The target is the Protein TsetseEP domain-containing protein from Tribolium.

Target sequence: MPGQLFFLLLSLSAVQVRCSLIDDATAKLETLRQTVLSSITLAENHLNDLSYDFGVYAVNVKTKGILSIQTGEDEVTSELDALKALGESAGVDVSYCFGAREEYLTNLPGVVIEELEQCILGNAQEASKISSSIQYIVDIKINKVDALQFQLELCDPDSEACIKPIVQEIELETINIPNSISTQIVRANGLFDELEVSVQSCSDLKVSQYTSSTSVVLKDITQCVNSIIG

Starting minibinder: DDRSRRIRRRLINIIWDLIIFLLMIDSLDEDEAEERFEALRSKFDFVFAEVERSDADKDDLQRMARRIQRLMPMVLALLDRRRR

Predicted starting complex, target first:
Amino acid sequence: MPGQLFFLLLSLSAVQVRCSLIDDATAKLETLRQTVLSSITLAENHLNDLSYDFGVYAVNVKTKGILSIQTGEDEVTSELDALKALGESAGVDVSYCFGAREEYLTNLPGVVIEELEQCILGNAQEASKISSSIQYIVDIKINKVDALQFQLELCDPDSEACIKPIVQEIELETINIPNSISTQIVRANGLFDELEVSVQSCSDLKVSQYTSSTSVVLKDITQCVNSIIG
Amino acid sequence: DDRSRRIRRRLINIIWDLIIFLLMIDSLDEDEAEERFEALRSKFDFVFAEVERSDADKDDLQRMARRIQRLMPMVLALLDRRRR
């Protein structure tokens, strides 16, 4: 009687250990799943903030660049009108000094504004592609969790040799997947910062090109008018 | 959960559609600009209804939707300017 009870207790202990092993593995898999889903959610919220902030920044740079060119256009128009008035006051026809030069000045704001818009749009399209790429890389991390679940389901519930390596990988990925997602968000921050700098530099270049080109042509018209007047 | 992730992705895509639209609006003819804006507004209205019906992550989804709502007045102002 005592020997049979001892063997029954050992048998129950062995069964309980095997059930505890698969139960422990299942619990760790669920912890991994929730950790990964939480990490994905945080990353997507951060990506939303980065996307919005970039968009507002790019639109503001575009608006300020266009206003700078339009202000310059108003100044050019005022200077052209003053030169025409100077000819009228002097009683001489200065219309020869204008013509194609005036047409160039009239058309230049539209050309430069379009180039400024295309330059900023190109940076925004690149930022959009980066956003989509990072969201995809982050989203597919759940596939590793699904693969580990499938591997665990193939194990006999009492096989330590099958289950133990999978649990070790689950424990490793619970650390590695959130870190991998965090690295992608750090990368996104850096890339978006670079594109914001590029947006500003691109706008500044176009505004500078406008200012330089108008200055040259206005000087030419001014010299022509002054030579006629005497 | 899968529904929340789908809604989140759609909201991010709409933000980019609006950003790109805002940056290119002056290059579009007036009828094309109006048509594209109406399509974007319709897409957002549908997704916003899904946000309002969500139980999971509702606060986060509403915050993302409010980002889009902040962009809409900028678009309307630009469209009004072009009619003139």

Nothing here was measured: every structure and every outcome is a computed prediction.

## Step 1: D26R

Q: If D26R goes into the binder, is the complex more or less stable?

A: About equally stable, by prediction. Binder D26 forms a salt bridge with target K62 but sits near the like-charged E117. Arginine pairs with E117 instead, apparently an even trade. The starting design remains the baseline.

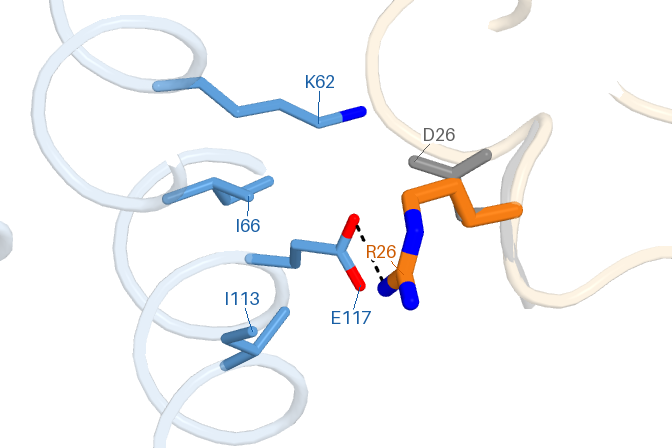
D26R, with the old side chain gray, the new one orange, and target residues including K62 and E117 blue. The close-ups each come from a single predicted structure, whose polar contacts are dashed; some don't hold up in repeat predictions, and the text doesn't count them.

## Step 2: I19K/R70K

Q: What does I19K/R70K mean for target engagement?

A: Probably far weaker engagement. In the baseline, I19 in binder helix 1 lies against target G55, and R70 in helix 3 against target Y52. The variant cannot be placed reliably. Burying a charge against glycine could be costly, but this step cannot separate the swaps. Both are dropped.

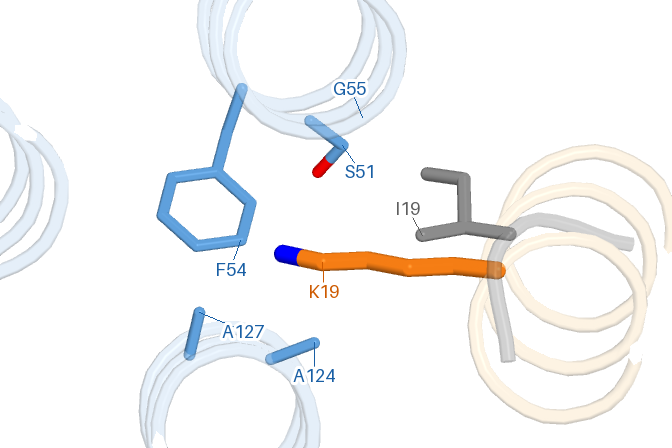
I19K, overlaid on the baseline pose, near target S51, F54 and G55.

## Step 3: W16Y

Q: What does W16Y do to the interaction?

A: It is predicted to loosen it greatly. W16, in binder helix 1, nestles among target S51, F54, A127, S128, S131 and F192. Tyrosine loses the F54 contact and the hydrogen bond to S131, and packing shifts elsewhere along the helix. The smaller ring probably fills this site less well, so W16 stays.

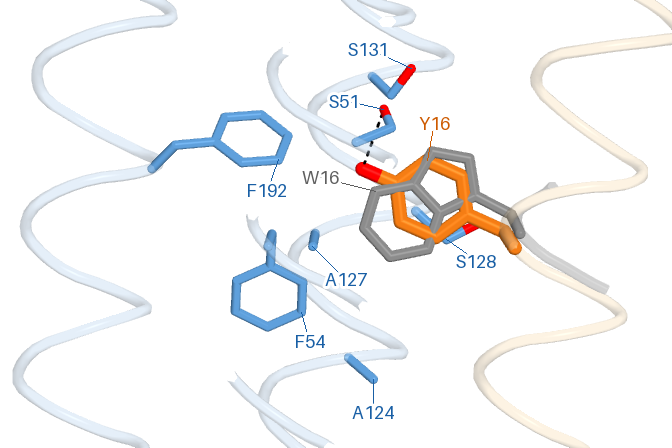
W16Y among target S51, F54, A127, S128, S131 and F192.

## Step 4: R9K/M64Q

Q: With R9K/M64Q, is the complex more or less stable?

A: Its predicted stability is about the same. In binder helix 1, lysine gives up arginine's salt bridge to target D139 and only grazes Q135. In helix 3, glutamine keeps methionine's contact with target N48 and adds a hydrogen bond to D49. Loss and gain may cancel. Neither swap is kept.

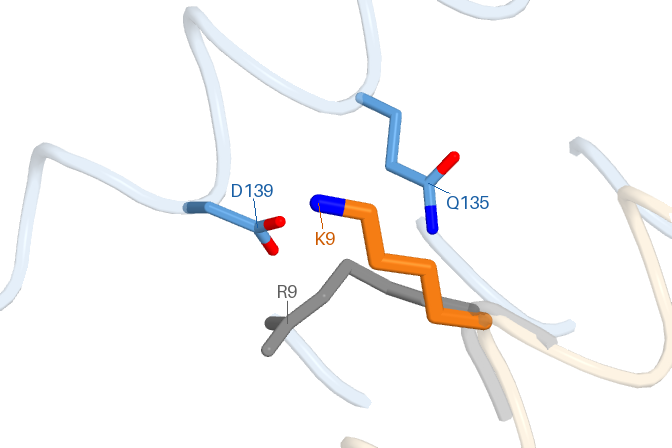
R9K beside target Q135 and D139.

## Step 5: L23M

Q: How does L23M affect engagement?

A: Probably very little. L23, in binder helix 1, rests against target A58, V59, K62 and I120. Methionine contacts A58, V59 and L121, and preserves the backbone hydrogen bond to K62. A flexible hydrophobic chain seems an adequate substitute, though the baseline keeps leucine.

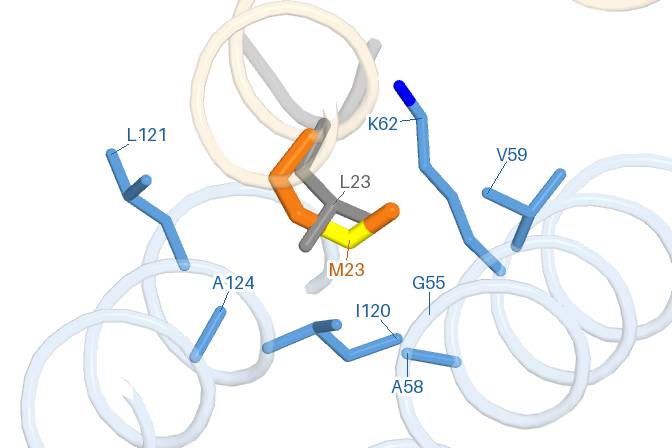
L23M among target A58, V59, K62, I120 and L121.

## Step 6: M24E/R67Q

Q: What happens to the interaction with M24E/R67Q?

A: It is predicted to tighten. In binder helix 1, glutamate settles against target L121, which methionine only brushed. In helix 3, glutamine replaces arginine's salt bridge to target D49 with hydrogen bonds to N48 and D49, while still leaning on Y52. An amide can both donate and accept hydrogen bonds, which may suit this polar patch, but either swap could be responsible. Both enter the baseline.

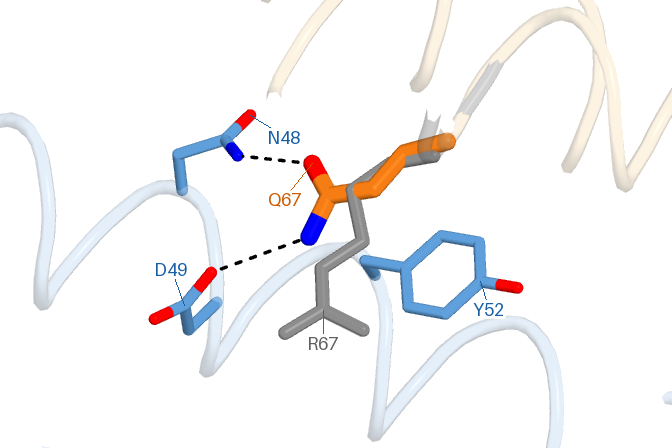
R67Q beside target N48, D49 and Y52.

## Step 7: L23Y

Q: Does L23Y make the complex more or less stable?

A: Far less stable, the prediction says. No dependable pose emerges, so there are no new contacts to read. Since leucine and methionine both fit beside target A58 and V59, tyrosine's rigid, polar-tipped ring is plausibly too bulky for that space. The binder keeps L23.

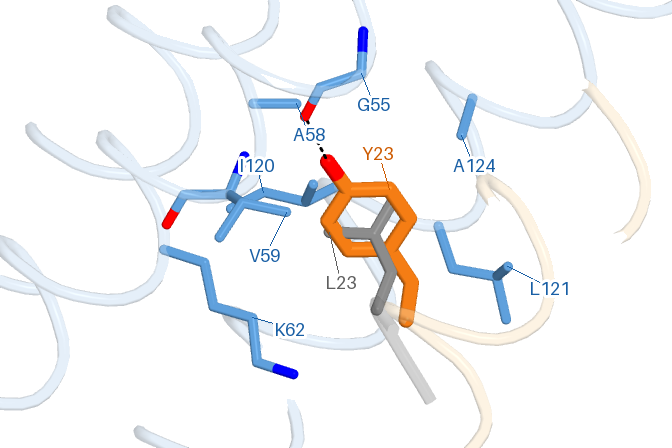
L23Y with target A58, V59, K62 and I120.

## Step 8: S4A

Q: What is the consequence of S4A for engagement?

A: Probably no change. Near the start of binder helix 1, neither serine nor alanine makes lasting contact with the target, which likely explains the indifference. The baseline stands.

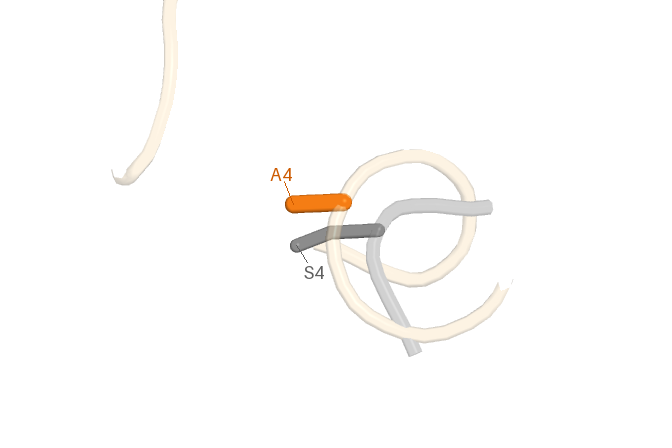
S4A, with no target residue near enough to draw.

## Step 9: I12L/D57L

Q: What does I12L/D57L do to the interaction?

A: Nothing notable; it is expected to hold. At position 12 in binder helix 1, leucine meets target N48 as its isomer did. Binder D57, in a loop, only skims target T41, and leucine there finds no steady partner. Neither swap is carried forward.

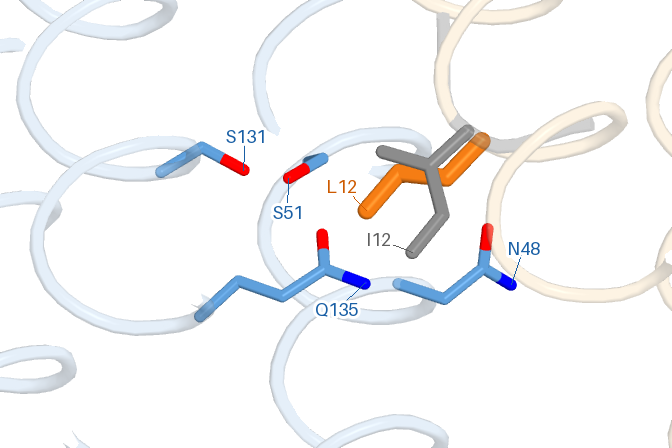
I12L near target N48, S51, S131 and Q135.

## Step 10: R70K

Q: If R70K goes in alone, is the complex more or less stable?

A: About equally stable, as modelled. In this baseline, binder R70 hydrogen-bonds to target Y52, which lysine scarcely reaches. That bond appears dispensable, and suspicion for step 2 falls on I19K, although the baseline has changed since then. R70 stays.

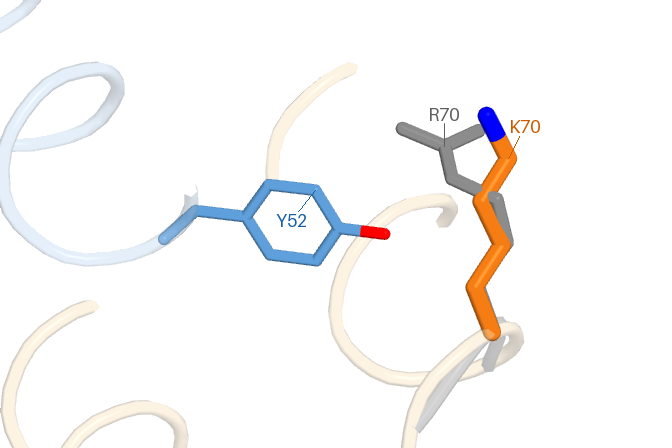
R70K beside target Y52.

## Step 11: I20F

Q: What does I20F mean for engagement?

A: Probably stronger engagement. I20, in binder helix 1, lies against target L121, A124 and Q125. Phenylalanine keeps these contacts and extends to S128. Its broad ring likely covers this helical surface better, enough to outweigh the loss of binder W16's hydrogen bond to target S131. I20F joins the baseline.

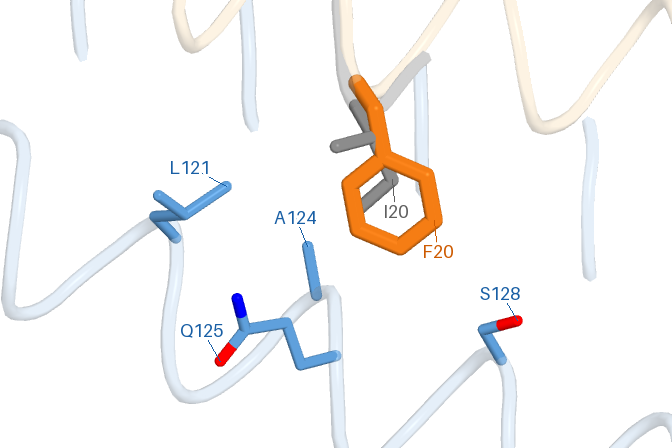
I20F against target L121, A124, Q125 and S128.

## Step 12: R8Y/Q67V

Q: How does the interaction respond to R8Y/Q67V?

A: It loosens sharply in the prediction. R8, in binder helix 1, has a salt bridge to target E44 and a hydrogen bond to N45, and tyrosine keeps neither. At binder position 67, valine touches target N48 and Y52 but cannot make glutamine's hydrogen bonds. Either loss of polar pairing could matter, and both swaps are discarded.

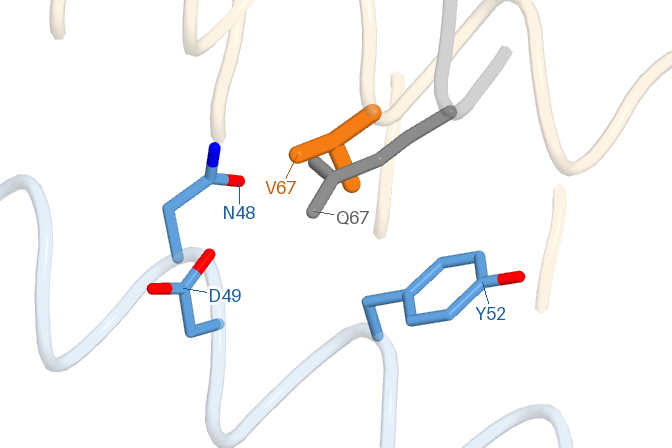
Q67V beside target N48, D49 and Y52.

## Step 13: R8K

Q: Is the complex more or less stable with R8K?

A: Its computed stability hardly moves. Lysine loses the hydrogen bond to target N45 but retains the salt bridge to E44, suggesting that a positive charge is enough here. The baseline is unchanged.

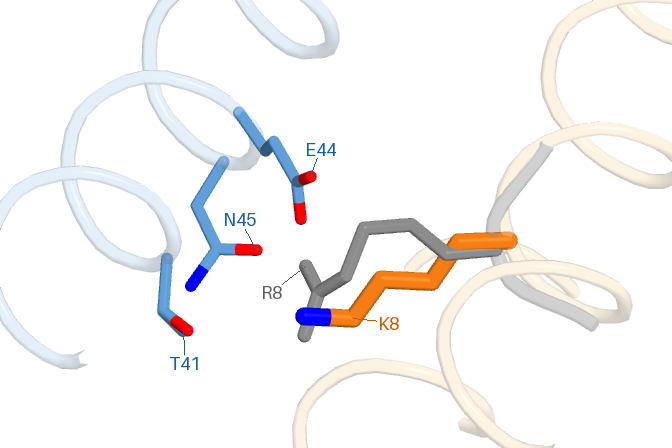
R8K near target T41, E44 and N45.

## Step 14: R63K/Q67F

Q: What follows for engagement from R63K/Q67F?

A: Probably much weaker engagement. In binder helix 3, lysine fails to hold R63's salt bridge to target D49. Phenylalanine still meets target Y52 but forfeits the hydrogen bonds to N48 and D49. Stripping D49 of these partners is a likely cause, though neither swap is tested alone. Neither is kept.

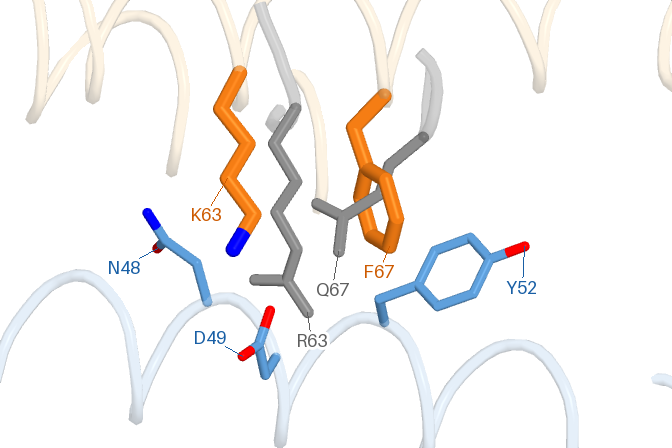
R63K and Q67F with target N48, D49 and Y52.

## Step 15: L22Y/L71F

Q: What does L22Y/L71F do to the interaction?

A: It is predicted to loosen it. In binder helix 1, tyrosine keeps leucine's contacts with target V59 and K62 and adds a hydrogen bond to T63. In helix 3, position 71 shifts from target Y52 to V56 and V59. Binder L23 also loses touch with target A58. The larger rings may disturb the fit, but the contacts give no clear cause. Both leucines stay.

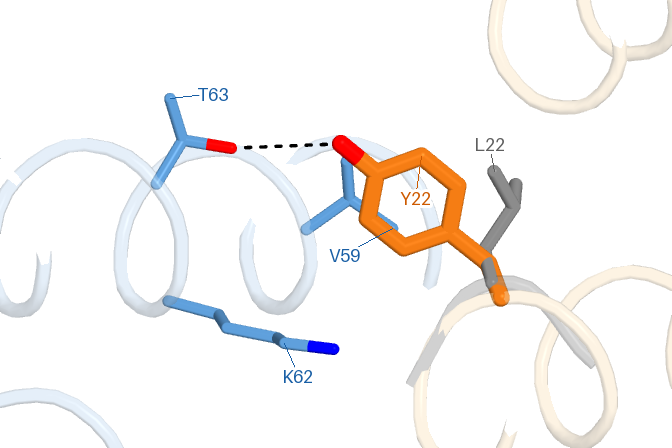
L22Y beside target V59, K62 and T63.

## What the target wants

The best design overall carries I20F/M24E/R67Q and is predicted to bind better than the start.

Final sequence: DDRSRRIRRRLINIIWDLIFFLLEIDSLDEDEAEERFEALRSKFDFVFAEVERSDADKDDLQRMARQIQRLMPMVLALLDRRRR

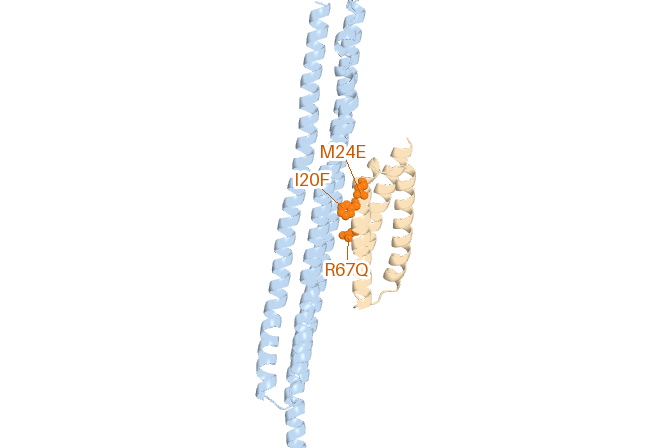
The final complex, with the target pale blue, the binder pale orange, and I20F/M24E/R67Q as orange spheres.

The predictions favor a hydrophobic face on binder helix 1: tryptophan at 16 against target F54, phenylalanine at 20 across target L121 to S128, leucine or methionine at 23, and probably a nonpolar residue at 19 over target G55. Tyrosine at 16 or 23 is strongly disfavored.

Around that face, they favor matched polar groups: a positive charge at binder position 8 for target E44, and arginine at 63 with glutamine at 67 for the target's N48 and D49 patch. These preferences rest largely on paired swaps, as does the case for binder E24. With the same caution, they argue against lysine at 19, hydrophobic residues at 67, and aromatic rings at 22 and 71 together. Binder positions 4, 9, 12, 26, 57, 64 and 70 tolerate the swaps tried, with no clear predicted gain.